# A nanobody against a cyanobacterial UPF0102 protein

The starting design is a 124-residue nanobody that sits across a helix, neighbouring strands and the C-terminal tail of its target, the UPF0102 protein H8F25_02595 from Cyanobacteriota.

Target: MRTAQQRQGDWAEQRALRLLRQRGWRLLDRQWRCRWGELDLVLRKGQRLLLVEVKARRPGACDGGGLAALRGEKRLRLARSWACWLAAHPDWQRSPVEMVAALVPLPPARLPVRWIRLEG

Starting binder: EVQLVESGGGLVQPGGSLRLSCAASGFSLIFYFMSWVRQAPGKGLEWIGRITTGGGADYNPSLESLVTISRDNSKNTLYLQMNSLRAEDTATYYCARETYVWLGDGSILYMDVWGQGTTVTVSS

Computed backbone of the complex, before any changes:
Amino acid sequence: MRTAQQRQGDWAEQRALRLLRQRGWRLLDRQWRCRWGELDLVLRKGQRLLLVEVKARRPGACDGGGLAALRGEKRLRLARSWACWLAAHPDWQRSPVEMVAALVPLPPARLPVRWIRLEG
Amino acid sequence: EVQLVESGGGLVQPGGSLRLSCAASGFSLIFYFMSWVRQAPGKGLEWIGRITTGGGADYNPSLESLVTISRDNSKNTLYLQMNSLRAEDTATYYCARETYVWLGDGSILYMDVWGQGTTVTVSS
């Protein structure tokens, strides 16, 4: 049984994915799990990879606080999860990757998705 | 802060070997192609090679037999092994991080983070 929070996360993920598909990205994996964590979306466009972490945002959220949580310990978790993904997908081991966060406003908000490049 | 720090340079005799290190902080090497580049005194930049995210390496063909690029992800450190060094290999050696335009068509590749360099002098 899916909770309301899980449905909100799934909705946000599908919105991000739809926008990325419109820009030519194709999905390789979604909610991919390993012992170190989970990757939300892994996509490709030609030989390029995109790793997207999706954050559903409630109306009135006024901070970049979701991005602050992607630093330190979560950065290490993401790096380890990515290493696992590469090991499991040999065809992509010579492909560059970019990482972004998609901050997806939940209804009733009508604001556009914000795309933030992660870790410079 | 994102930072690259090279080390391991110094004076070495012709025919000798040297391993340079590049310690990365503020980011994980697993996400980036990383390059070694050198600059001899009074000369332009010469690309040595790169390591890909999966760990394979590409080399400048003129240097391929003399160098090996590797990395240790657990130490977040990149290495350049150089063998059979000659006086013409005297240079400052830099590591650099490669990056792409993240949501574009991928047509732009550049080096956005550089270390300060480590100097290798090959002299008898």

Each chain is numbered sequentially, without an antibody numbering scheme. In the binder's CDR1, I30 and F31 lie against the target helix around A79 and W82, while F33 covers the target loop from R94 to P96. CDR2 meets the same loop, with binder D58 forming a salt bridge to target R94. In CDR3, binder R97 pairs with target E119, and binder Y100 rests on target P96 and E98. All structures and binding effects here are computed, not measured.

Each round is compared with the parent sequence, the best design up to that point.

## CDR3 and the aromatic residues of CDR1

After G106K, how well does this nanobody bind? Better than before, the prediction says. This CDR3 position makes no lasting contact with the target as either glycine or lysine, so the contacts do not explain the gain. G106K joins the parent sequence.

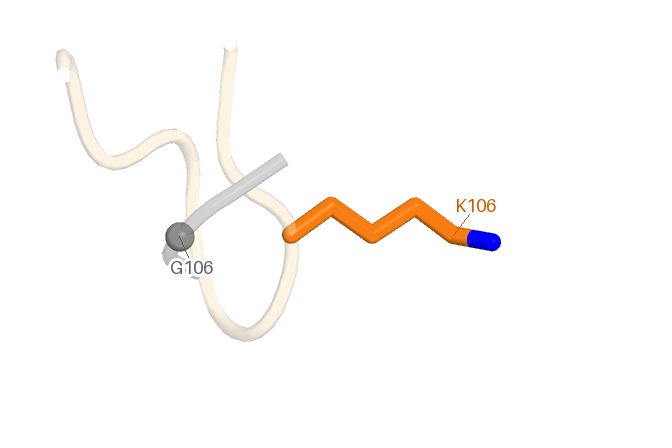
G106K, with the old binder laid onto the new pose, shows the old side chain in gray and the new in orange, while target residues, blue in close-ups, are too distant to draw. The close-ups each come from a single predicted structure, whose polar contacts are dashed; the text follows the consensus of the predictions, so the two can differ.

Does F33V raise, lower or preserve binding? It lowers predicted binding sharply. The CDR1 phenylalanine lies across target R94, S95 and P96, whereas the valine variant cannot be placed reliably on the target. A short, branched side chain probably cannot cover this loop as a broad ring does. F33 stays.

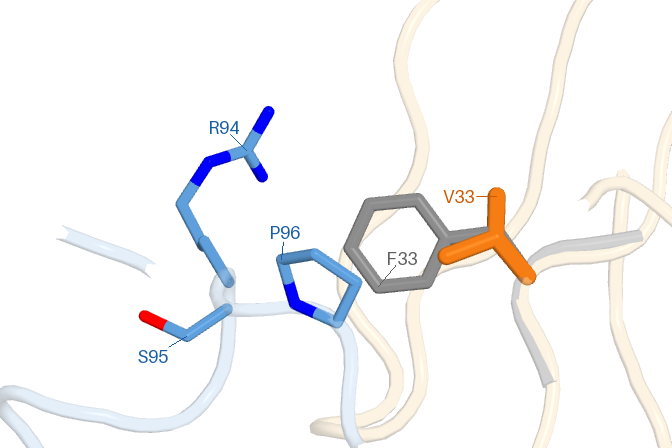
F33V is laid onto the earlier design's pose beside target R94, S95 and P96.

Would swapping the parent sequence for the V101S variant improve the design? Yes, a large improvement is predicted. Valine at this CDR3 position has no consistent partner, while serine hydrogen-bonds through its backbone to target R48. Binder Y100 now meets R48 and binder W102 leaves it, and binder T99 gains a hydrogen bond to target E98. The smaller, polar residue may let the loop settle more favorably. V101S is carried forward.

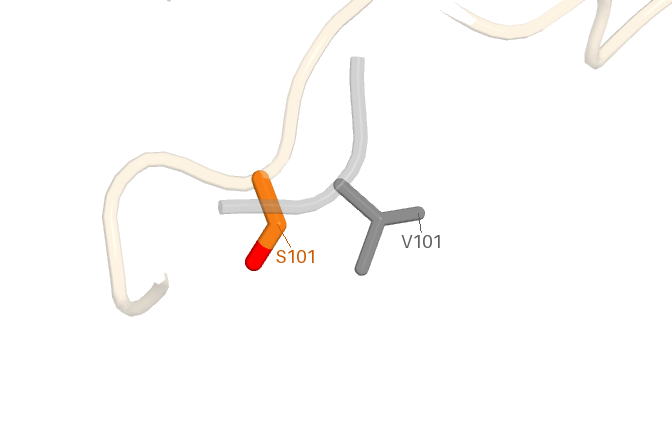
V101S is shown with no target residue close enough to draw.

If Y100H is introduced, does binding go down? Yes, predicted binding drops steeply. The CDR3 tyrosine touches target R48, P96, V97 and E98 and hydrogen-bonds to the backbone of target L49. Histidine keeps only P96 from that set, and its backbone bonds to target R117. Binder K106 and L109 also lose contacts. The smaller, more polar ring seems to fill this site poorly, and Y100 stays.

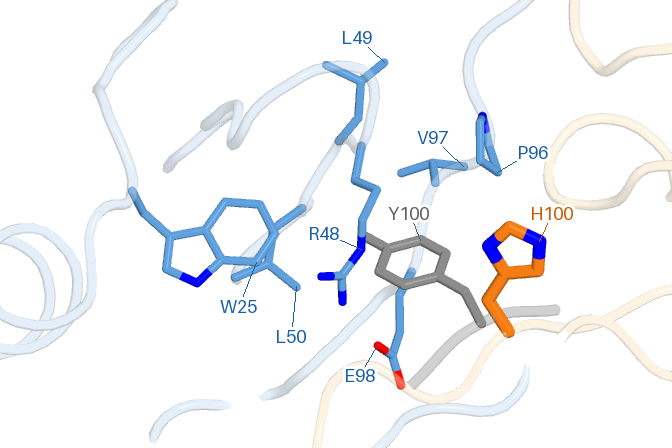
Y100H is shown among target W25, R48, L49, L50, P96, V97 and E98.

How well does the nanobody bind after F33N? Far less well, by the prediction. Asparagine removes the ring that covers target R94, S95 and P96, and no dependable bound arrangement emerges. Since nonpolar valine and polar asparagine both fare badly, the size and flat face of phenylalanine are probably what count. The parent sequence is unchanged.

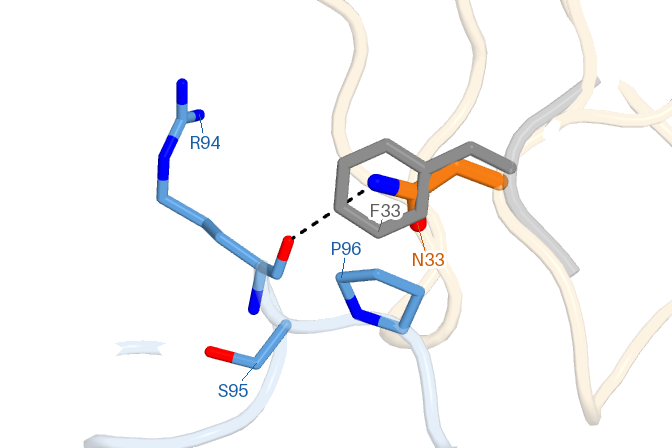
F33N is shown beside target R94, S95 and P96.

Does F31A + G104D strengthen, weaken or preserve binding? It is predicted to weaken it greatly. In the parent sequence, F31 nestles among target L78, A79, W82, M99 and G120, and the backbone of binder G104 bonds to target R48. The variant's placement is uncertain. Alanine would leave a largely hydrophobic site unfilled, but the substitutions arrive together, so this round cannot assign the loss to either. Neither is kept.

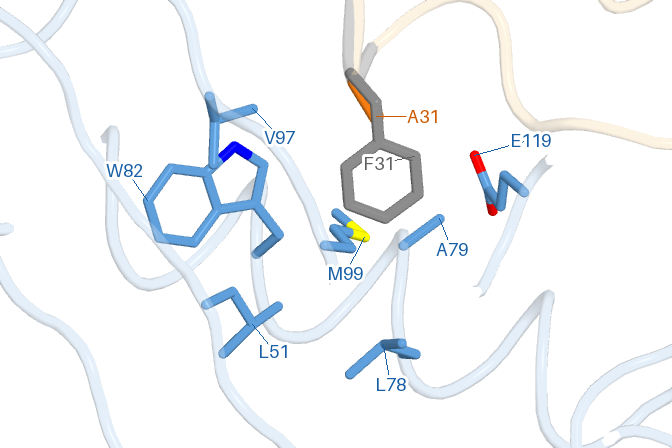
F31A is shown with target L51, L78, A79, W82, V97, M99 and E119.

## CDR2 and the target backbone near S95

Would T53N improve on the parent sequence? No, it is predicted to be a lateral change. Threonine hydrogen-bonds to the backbone of target Q93 and S95. Asparagine keeps the S95 bond and trades the other for contact with target L86, while binder W102 picks up target W25. These changes appear to balance, and T53 remains.

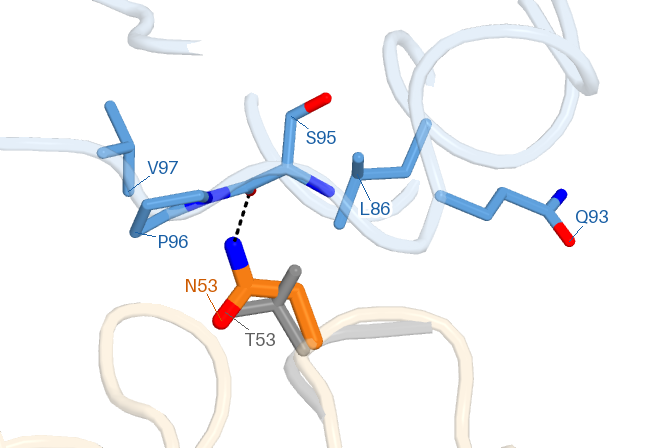
T53N is shown with target L86, Q93, S95, P96 and V97.

Does binding fall with T53S? Yes, a large fall is predicted. Serine loses threonine's bonds and only grazes target L86, Q93, S95 and V97. Binder T52 gains a bond to the Q93 backbone, but binder K106 loses its backbone bond to target R48. Serine still has a hydroxyl, so polarity alone seems insufficient. The extra bulk of threonine or asparagine may hold a donor in place. T53 is retained.

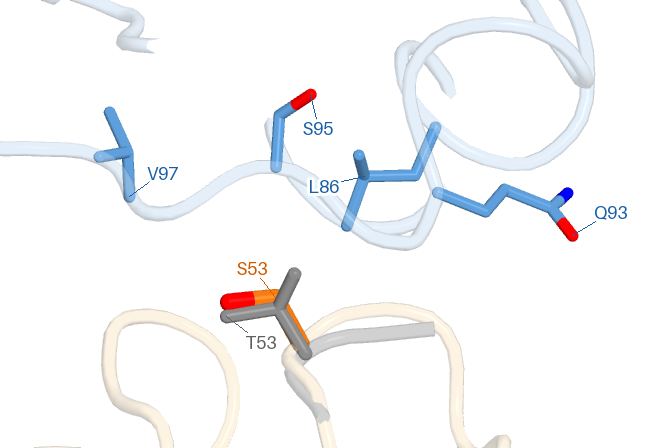
T53S is shown with target L86, Q93, S95 and V97.

## The target's helix and strand faces

After S28H, how well does the design bind? It is predicted to bind better. Serine in CDR1 offers a backbone-to-backbone hydrogen bond with target G120. Histidine lies against G120 and reaches R75, L76 and A79 on the target helix, so its ring plausibly helps by bridging helix and tail. The gain comes even though binder D105 loses a salt bridge to target K45. S28H enters the parent sequence.

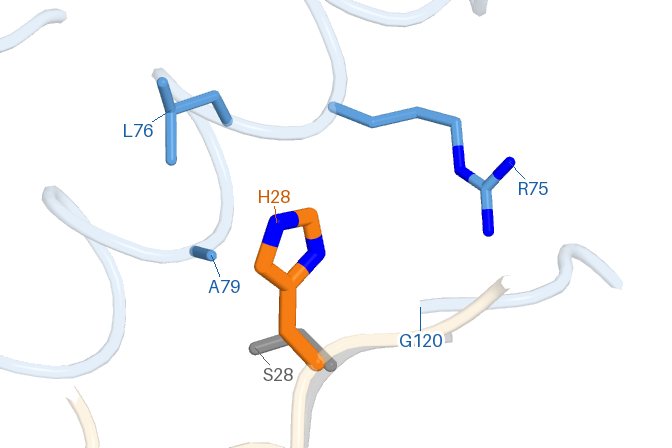
S28H is shown with target R75, L76, A79 and G120.

Does W102Q raise binding, lower it or leave it alone? It lowers the computed binding. The CDR3 tryptophan spreads over target W25, L50, E98, V100 and W115, a mostly hydrophobic patch. Glutamine holds only E98, touching it and adding a backbone hydrogen bond. Binder L103 takes up target W25 and L50, but binder Y100 loses target L49 and V97. The neighbouring leucine apparently cannot make up for the large indole ring, and W102 stays.

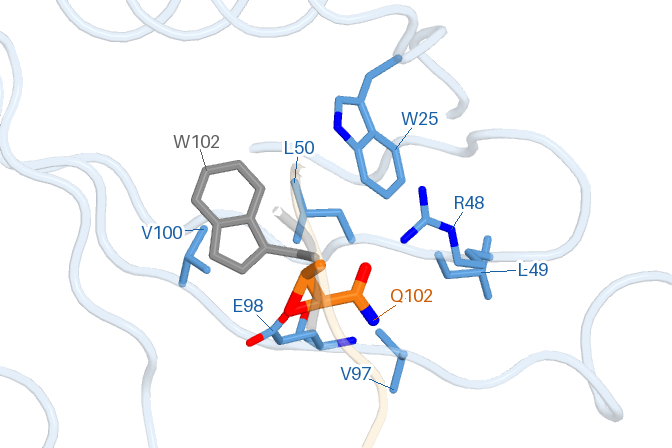
W102Q is shown among target W25, R48, L49, L50, V97, E98 and V100.

Would the F31H variant be an improvement? No, it is a major predicted setback. Phenylalanine fits against target L78, A79, W82, M99 and G120, while the histidine variant finds no convincing position. Histidine is also aromatic, which suggests that this site needs phenylalanine's hydrophobic bulk and will not accept just any ring. F31 is kept.

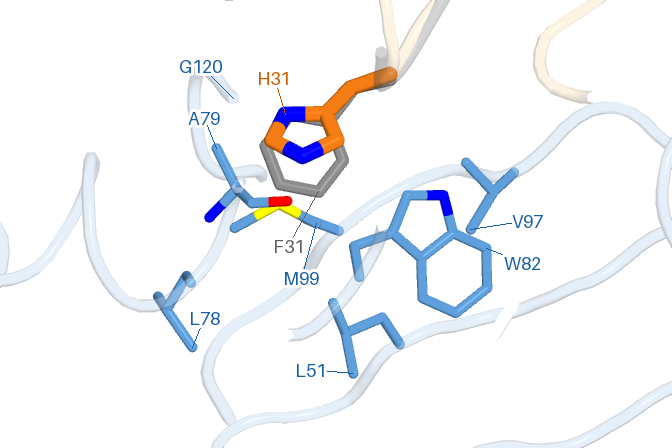
F31H is laid onto the earlier design's pose with target L51, L78, A79, W82, V97, M99 and G120.

If S101N + G104E is introduced, does binding go down? No, it is expected to go up. In CDR3, asparagine gives up serine's backbone bond to target R48 and merely brushes that residue, while glutamate keeps the backbone bond that glycine makes to R48. In CDR1, binder F27 gains target E119, and binder Y32 exchanges its bond to target G120 for contact with target M99 and a bond to target R117. The benefit may be indirect, and neither substitution can be credited alone. Both are carried forward.

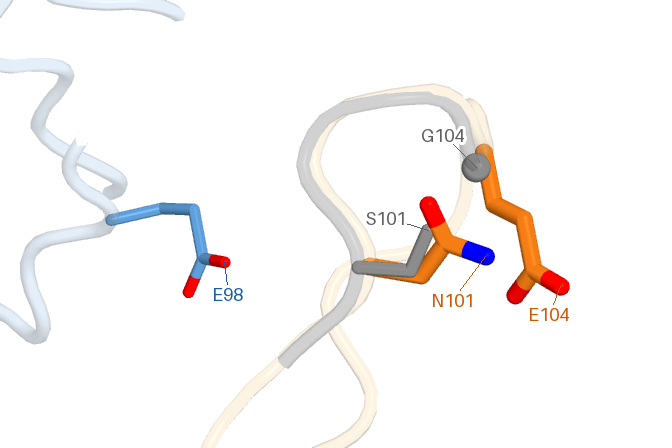
S101N + G104E is shown with target E98.

How well does the nanobody bind with H28T? Less well, according to the prediction. Threonine preserves the backbone bond to target G120 and contact with target A79, but lacks histidine's reach to target R75 and L76. Binder F27 and I30 also lose contacts, and a new salt bridge from binder D112 to target R117 does not compensate. Like serine, threonine seems too short to cover this stretch of helix. H28 stays.

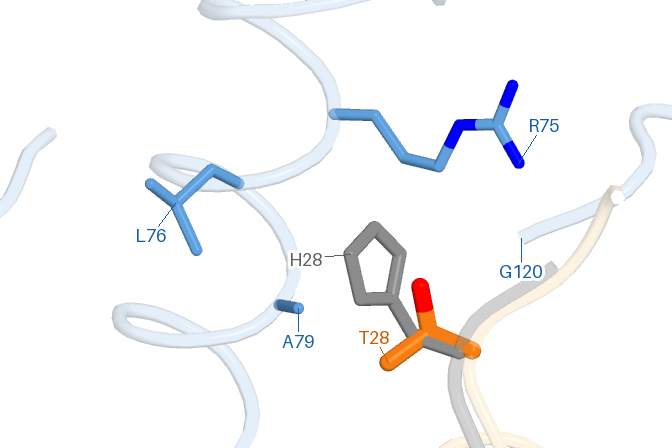
H28T is shown with target R75, L76, A79 and G120.

## CDR3 around target R48 and P96

Does Y100F raise, lower or preserve binding? It roughly preserves predicted binding. Phenylalanine keeps tyrosine's contacts with target R48, P96, V97 and E98, but loses target W25 and the hydrogen bond to the target L49 backbone. Set beside Y100H, this suggests that the six-membered ring matters more than the hydroxyl. The parent sequence keeps Y100.

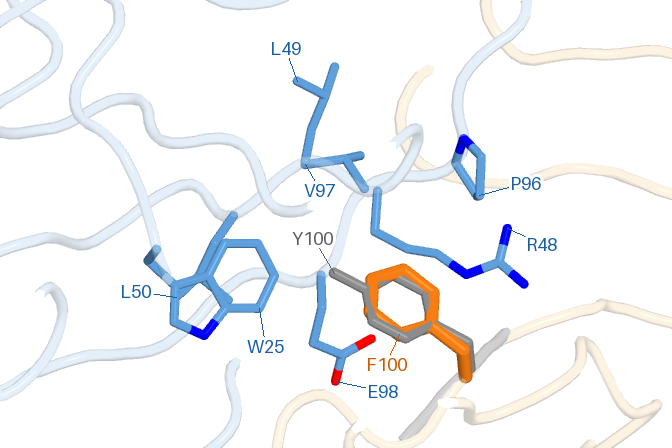
Y100F is shown among target W25, R48, L49, L50, P96, V97 and E98.

Would replacing the parent sequence with the L109K variant help? No, the prediction is a setback. Leucine rests against target P96, which lysine hardly meets. Binder Y100 also loses target W25, and binder D105 loses its backbone bond to target R48. Proline's nonpolar ring probably suits leucine better than a flexible, charged side chain. L109 remains.

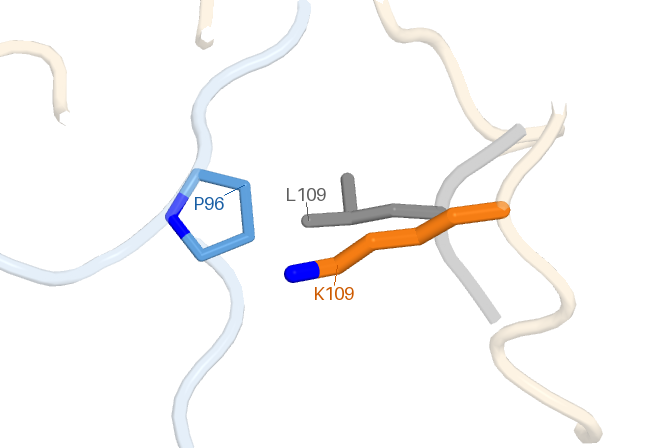
L109K is shown beside target P96.

Does binding drop with E104D? No, it is predicted to hold about steady. Aspartate keeps glutamate's charge and its backbone hydrogen bond to target R48, while another backbone bond to R48 passes from binder D105 to binder S107. With the contact running through the main chain, side-chain length seems to matter little. E104 stays.

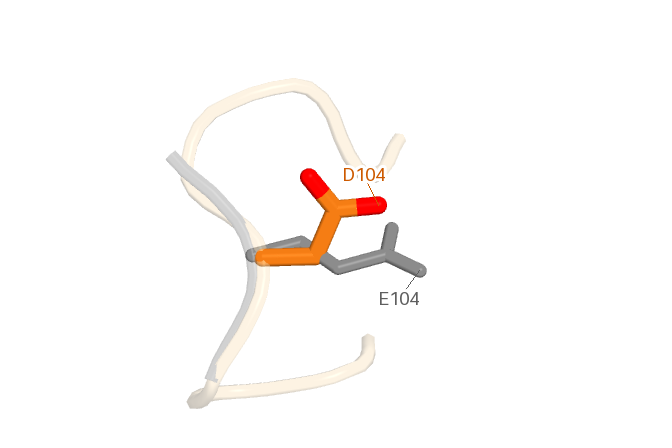
E104D is shown with no target residue near enough to draw.

## The whole interface

The best design overall carries S28H + V101N + G104E + G106K. It is predicted to bind far better than the start, and its interface is modelled with confidence.

Its sequence: EVQLVESGGGLVQPGGSLRLSCAASGFHLIFYFMSWVRQAPGKGLEWIGRITTGGGADYNPSLESLVTISRDNSKNTLYLQMNSLRAEDTATYYCARETYNWLEDKSILYMDVWGQGTTVTVSS

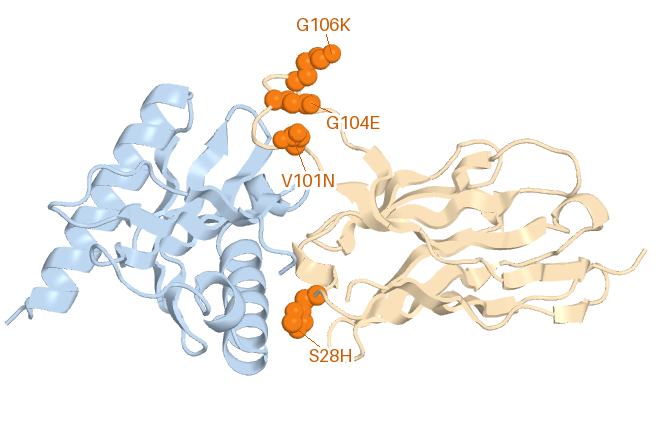
The whole final complex shows the target in pale blue and the binder in pale orange, with side chains that differ from the start as orange spheres.

The predictions favor a binder that covers this target with rings. In CDR1, they favor histidine at 28 between the target's helix and tail, phenylalanine at 31 in the hydrophobic site by target W82, and phenylalanine at 33 over the target's R94 to P96 loop. In CDR3, they favor tyrosine or phenylalanine at 100, tryptophan at 102 on the strand face, and leucine at 109 against target P96.

Polar contacts surround these. Binder position 53 does best with a hydrogen-bond donor bulkier than serine, either threonine or asparagine. Binder D58, R97 and D105 form salt bridges with target R94, E119 and K45 respectively, though no round tests them. Binder position 104 accepts either acidic residue, and the preferred designs have a small polar residue at 101 and lysine at 106, for reasons that side-chain contacts leave open.

The predictions argue against smaller or more polar replacements for binder F31, F33 and W102, and against histidine at 100, serine at 53, serine or threonine at 28, and lysine at 109.